A minibinder for a Chloroflexota response regulator

The starting design is a 67-residue minibinder that lays two helices against a mostly helical patch on its target, a response regulator from a Chloroflexota bacterium.

Target sequence: MPTKKAFVVDDNRNSAEVLSKMLMMLDIEPLICLGPREAIQRLSGDLPDVILLDVNMPGISGLEVVRYIRRDPRIANLPVIIVSSDAQTIEVANAISAGANVFLPKPVNFENLELALKDALAP

Starting design: QEAEDEEELKRLRYILRLFLRVFQEILEAAEGDDGSREYYEREYRRFMRRFAKAFARYLRLKRRRRR

The two are predicted to dock like this:
Amino acid sequence: MPTKKAFVVDDNRNSAEVLSKMLMMLDIEPLICLGPREAIQRLSGDLPDVILLDVNMPGISGLEVVRYIRRDPRIANLPVIIVSSDAQTIEVANAISAGANVFLPKPVNFENLELALKDALAP
Amino acid sequence: QEAEDEEELKRLRYILRLFLRVFQEILEAAEGDDGSREYYEREYRRFMRRFAKAFARYLRLKRRRRR
């Protein structure tokens, strides 16, 4: 059975590491992208099964990366989970409007991560 | 044998989940704390080294069970 792969996009290395270790315990192979530009660059190569995007990154926000994905026909259907400390209704609406499949509030734990992955990866 | 590996995997998953909660607490404490960033970074790295040892064992046991 092929292992599912995930891009983990966050400019904070420690945050990306923790989320990546959680994914590995769920049998998902992570690849860390330490910013939106690295994520966009890697999206020109082998694609993951899901991408987890932190919203608050310097320069290009996670929502702008979602818009980039949705505008490129090659990758437009890639499952996207937005990860954010700001779970206000307007911020969730902004993420969904940008094209995210799932909004995952911080702090991330195994319960909310499993639900987000199940939702994003559902056929 | 398989039964012993199964029990150890359960113990390791429990311990690893505890470490991951500690990491989340460290990450949250580091945000907005002016004078303690070096302390929280040191604590994070200390716990991550111990986590990594337990995690390597967890992965080895998972691979053995598949074979």

The binder's first helix covers target V18, M22, M25 and F110, while its second runs along target N14, E17, K21, M24 and D27. All structures and outcomes here are computed predictions, untested by experiment. Each step makes substitutions in the parent, the best binder so far.

What happens with R to M at position 17, E to T at 41 and K to R at 62? The original residues meet target F110, N14 and D27, respectively. The modelled interaction gets weaker. Binder M17 and R62 keep those partners, and R62 adds backbone hydrogen bonds, but the shorter T41 loses target N14, a plausible cost.

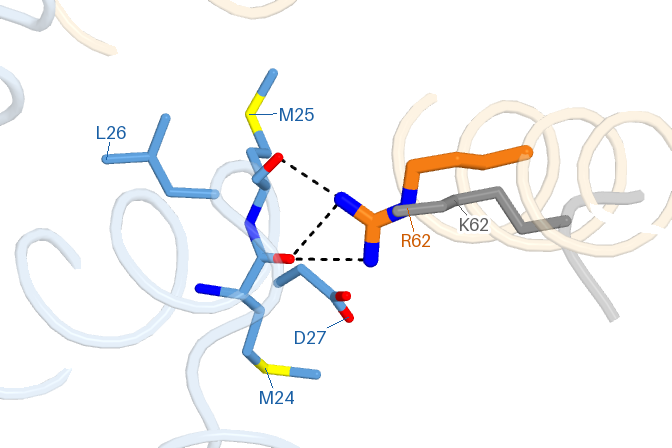
K to R at position 62 near target M24, M25 and D27, with the old side chain gray, the new orange and target residues blue. Each close-up shows one of several predicted models, with close polar atoms joined by dashes; the text goes by what most predictions agree on, which may be fewer bonds.

How does the binder take R to K at position 13, L to G at 20 and Y to L at 44? Its R13 grazes target M25, L20 covers target M22 and F110, and Y44 meets target N14, E17 and V18. The predicted interaction is far weaker, with no reliable placement. Glycine probably leaves a hydrophobic gap and loosens the helix.

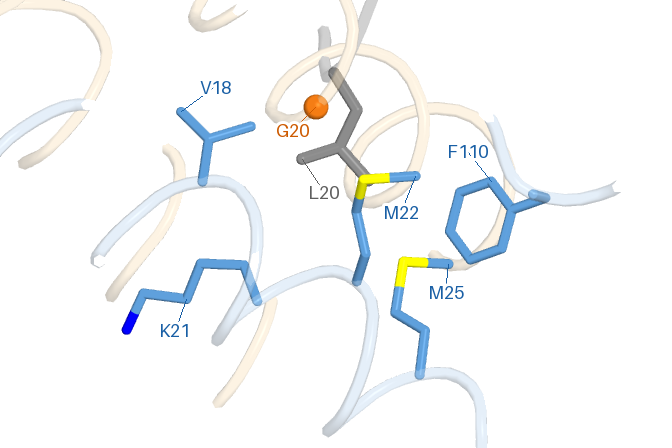
L to G at position 20, overlaid on the parent's pose near target M22 and F110.

What of L to F at position 20, against target M22 and F110, with K to Q at 62, which pairs with target D27? The modelled interaction gets stronger, and this becomes the parent. Binder F20 keeps both partners and adds target V18, K21 and M25, while Q62 trades the salt bridge for a hydrogen bond to the target's M25 backbone. The ring plausibly fills this hydrophobic patch better, though neither substitution is tested alone.

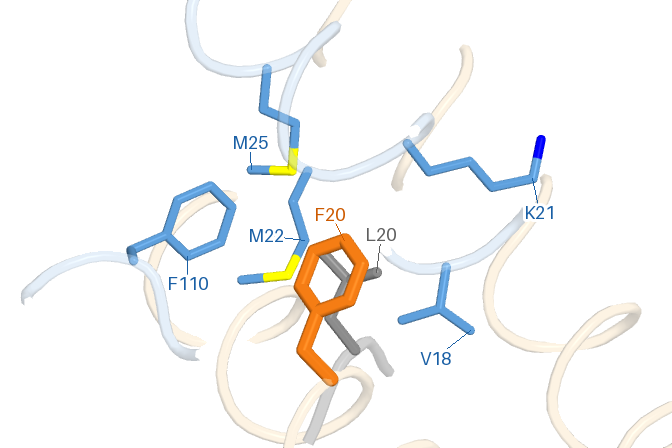
L to F at position 20 among target V18, K21, M22, M25 and F110.

What follows from M to D at position 48 and F to W at 55? The methionine rests on target E17 and K21, the phenylalanine on target K21, M24 and M25. The modelled interaction weakens. Binder W55 keeps all three partners, but D48 makes no lasting contact, perhaps because it is short and repelled by target E17.

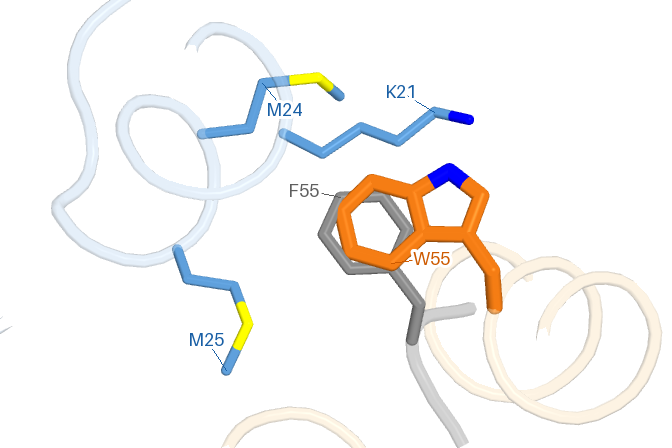
F to W at position 55 beside target K21, M24 and M25.

And F to A at position 55, over the same three target residues, with Q to R at 62, bonded to the target's M25 backbone? The result is a much weaker modelled interaction. No dependable pose emerges, so contacts offer no explanation, but alanine presumably leaves the target's methionines uncovered.

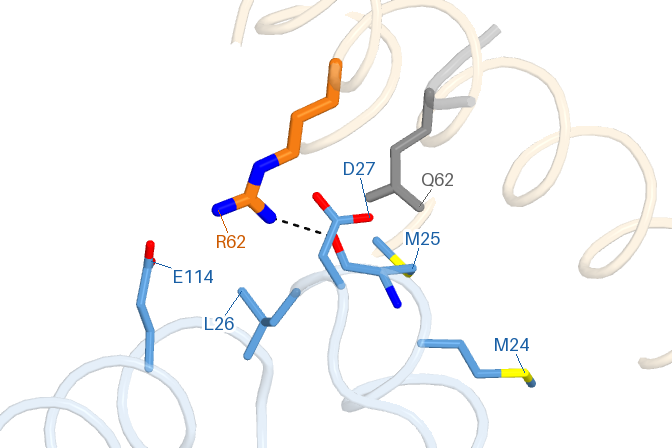
Q to R at position 62 near target M24, M25 and D27.

How do F to W at position 20 and F to M at 55 fare? The first ring spans target V18, K21, M22, M25 and F110, the second target K21, M24 and M25. Predicted binding weakens sharply, and the binder's placement is uncertain. Tryptophan may be too bulky here, and methionine lacks the ring's flat face.

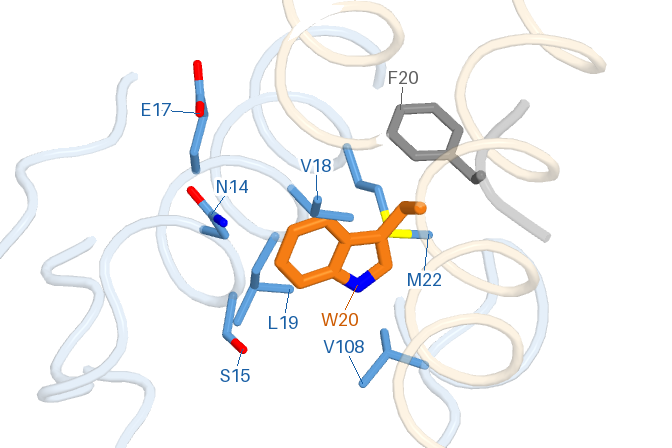
F to W at position 20, overlaid on the parent's pose near target V18 and M22.

What about F to A at position 23, on target V18, and Y to F at 44, on target N14, E17 and V18? The interaction is weaker in the model. Binder A23 hardly reaches its partner, and F44 still packs but has no hydroxyl to bond with target E17. Either loss could matter.

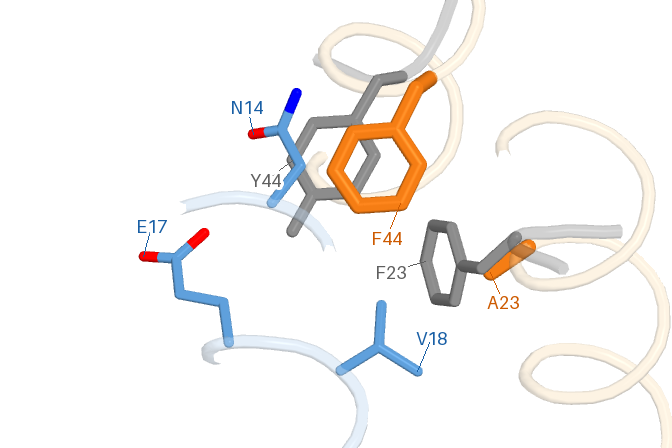
Y to F at position 44 and F to A at 23 near target N14, E17 and V18.

What comes of R to M at position 17, F to L at 51 and Q to M at 62? In order, they touch target F110 and E111, target K21, and the target's M25 backbone. The modelled interaction gets far weaker. Both methionines pack, but the salt bridge to target E111 and the backbone bond disappear, and binder L51 loses target K21. The losses probably add up.

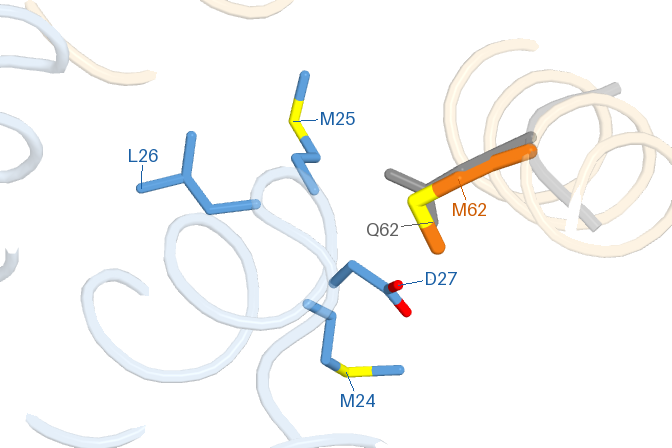
Q to M at position 62 beside target M25 and D27.

What if F to W at position 20, in the patch around target M22, accompanies M to W at 48, on target E17 and K21? Predicted binding is much weaker. Binder W20 loses target M25, W48 keeps only target K21, and hydrogen bonds to target N14 and E17 vanish elsewhere. The larger rings may push the helices out of position.

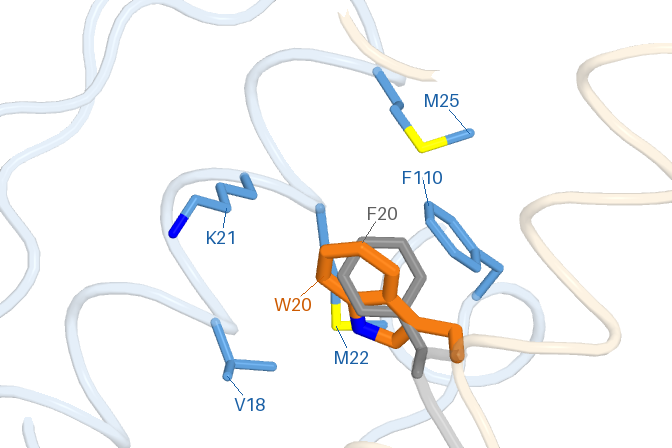
F to W at position 20 among target V18, K21, M22, M25 and F110.

How about L to A at position 27, on target N14, S15 and V18, with F to L at 51, on target K21? The modelled interaction weakens greatly. Neither new residue holds a contact, suggesting that these smaller side chains fall short of the target.

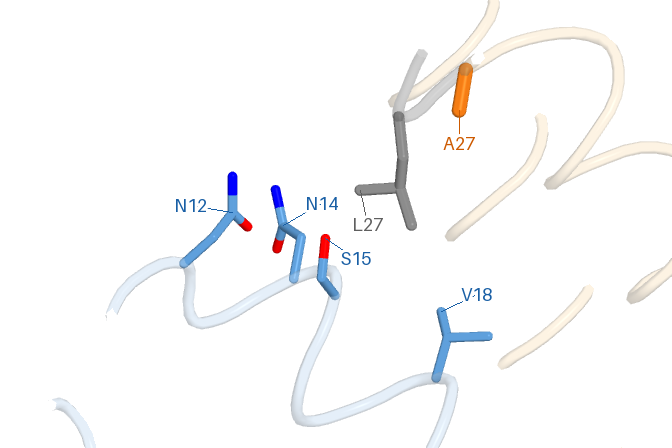
L to A at position 27 near target N14, S15 and V18.

What do R to K at position 13, L to M at 16 and L to K at 59 do? Binder R13 skims target M25, L16 rests on it, and L59 touches target M24. They weaken the modelled interaction. Positions 13 and 16 behave as before, while binder K59 pairs with target D27. That salt bridge apparently cannot repay packing lost here and around target V18 and K21.

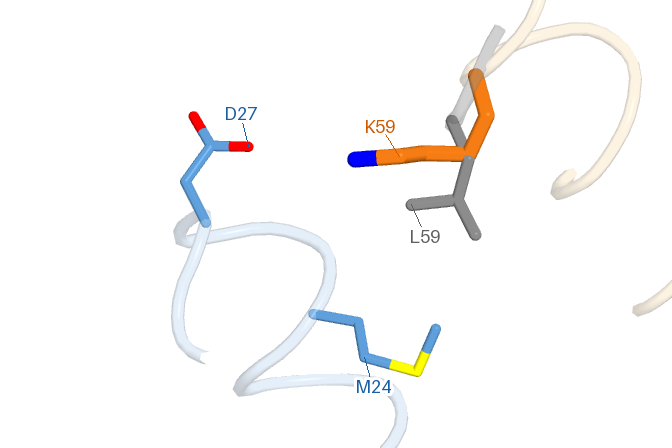
L to K at position 59 beside target M24 and D27.

What results from R to K at position 17, A to N at 52 and Q to R at 62? The arginine meets target F110 and E111, the alanine has no regular partner, and the glutamine bonds to the target's M25 backbone. The modelled interaction strengthens, making this the parent. Binder K17 preserves its contacts, N52 hydrogen-bonds to target K21, and R62 engages target D27 and the backbone of target M24 and M25. Arginine can donate several hydrogen bonds, which likely suits this helix end, yet it also appears in two weaker variants and cannot take sole credit.

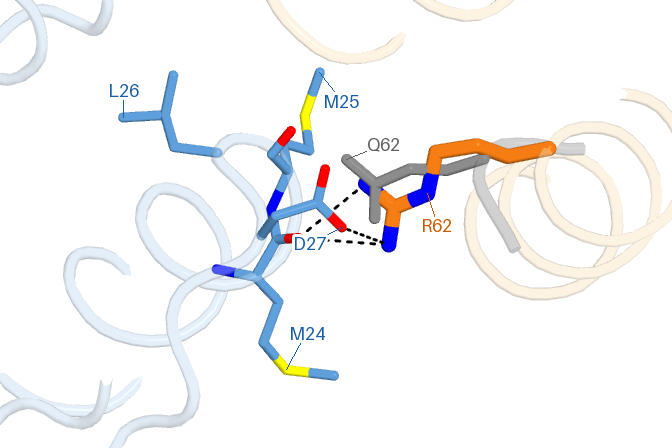
Q to R at position 62 beside target M24, M25 and D27.

What is the effect of Y to F at position 44, on target N14, E17 and V18, with F to Y at 55, on target K21, M24 and M25? Predicted binding gets weaker. Binder F44 loses hydrogen bonds to target E17 and the N14 backbone, and Y55 loses target K21. The missing hydroxyl at 44 is again a suspect.

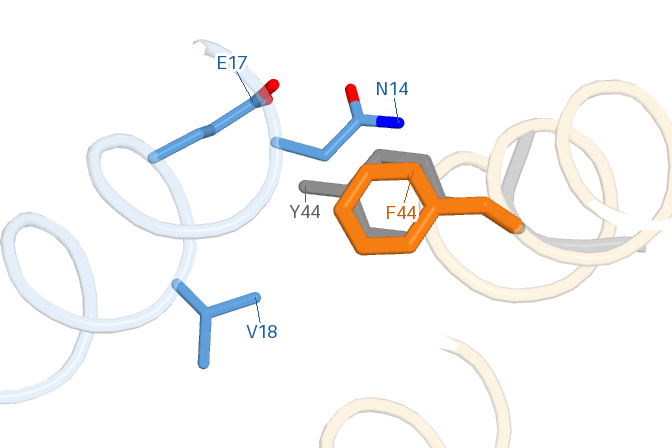
Y to F at position 44 near target N14, E17 and V18.

Where do F to L at position 23, F to Y at 55 and L to F at 59 lead? Binder F23 touches target V18, F55 covers target K21, M24 and M25, and L59 now only brushes target M24. The modelled interaction is about unchanged, so the parent stays. Binder L23 keeps its partner, Y55 bonds to the target's K21 backbone, and F59 covers target M24 and M25. Lost bonds to target N14 and E17 may cancel the gains.

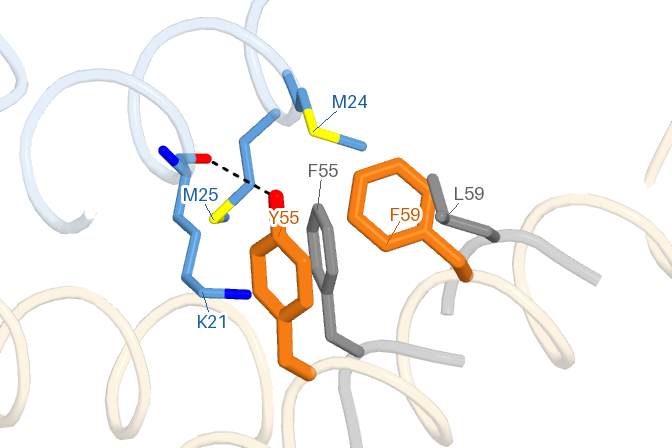
F to Y at position 55 and L to F at 59 near target K21, M24 and M25.

What about F to D at position 23, F to Q at 51 and F to W at 55, whose rings together cover target V18, K21, M24 and M25? A far weaker interaction is predicted. Binder D23 and W55 keep their partners, but Q51 scarcely reaches target K21, and the salt bridge to target E111 goes. Pressing a charge against hydrophobic target V18 is probably costly.

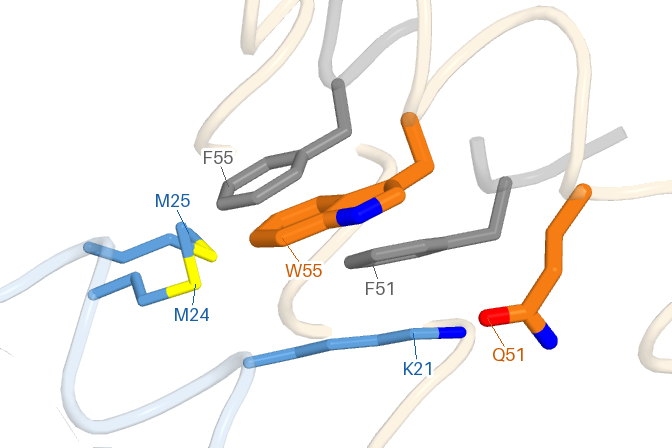
F to W at position 55 and F to Q at 51 near target K21, M24 and M25.

How does K to N at position 17, on target F110 and E111, combine with F to L at 51, on target K21? The modelled interaction is much weaker. Both new residues still pack, but neutral asparagine cannot form the salt bridge, and bonds to target N14 and E17 disappear. Both the charge and the ring may help seat the binder.

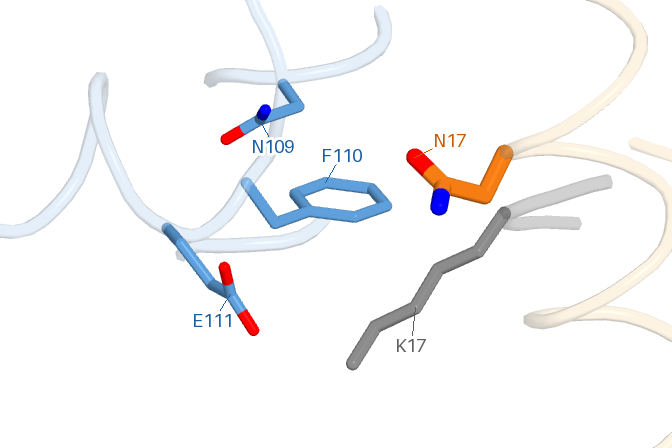
K to N at position 17 beside target F110 and E111.

What if Y to F at position 44 and F to Y at 55 return alongside L to F at 59? The old residues sit around target N14, K21 and M24, respectively. Predicted binding stays about level, and the parent is kept. Binder F44 loses its hydrogen bonds, Y55 bonds to the target's K21 backbone, and F59 covers target M24 and M25. The same pair without F59 is weaker in the model, so this ring seems to compensate, probably through packing.

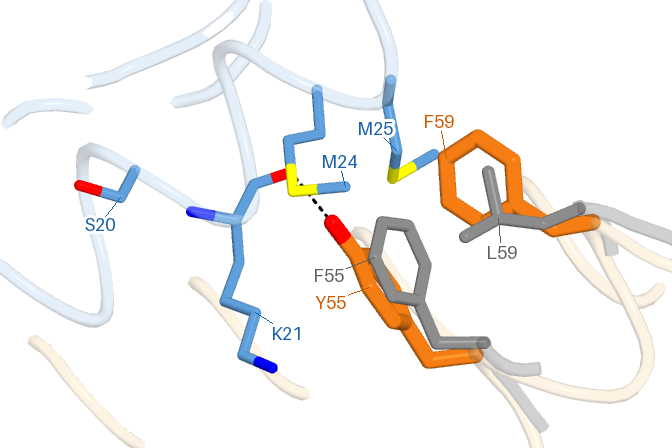
F to Y at position 55 and L to F at 59 beside target K21, M24 and M25.

The best design carries R to K at position 17, L to F at 20, A to N at 52 and K to R at 62. Its modelled interaction is far stronger than the starting design's, and its interface is confidently predicted.

Final design: QEAEDEEELKRLRYILKLFFRVFQEILEAAEGDDGSREYYEREYRRFMRRFNKAFARYLRLRRRRRR

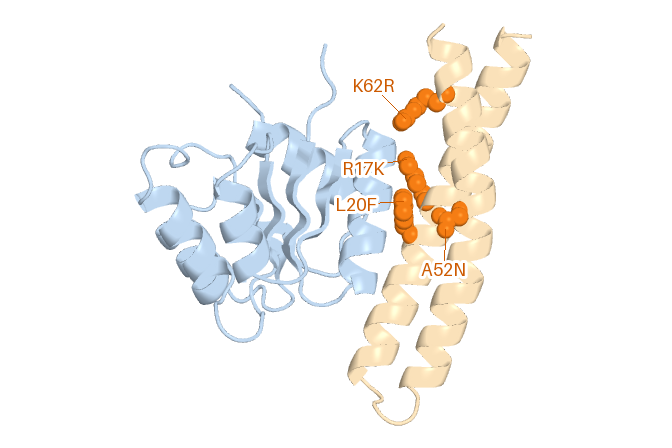
The final complex, with the target pale blue, the binder pale orange and side chains that differ from the start as orange spheres.

The predictions favor a hydrophobic center: binder F20 against target M22, M25 and F110, and binder F51 and F55 over target K21 and the neighboring methionines. Sizeable nonpolar residues at 23 and 27 support it, and phenylalanine at 59 can help. Around the edge, they favor a positive residue at 17 for target E111, arginine at 62 for target D27 and nearby backbone, asparagine at 52 for target K21, and binder E41 and Y44 for target N14 and E17. Although the substitutions come in groups, the pattern argues against tryptophan at 20, tiny side chains in the center, losing the ring at 51, and acidic residues facing target V18 or E17.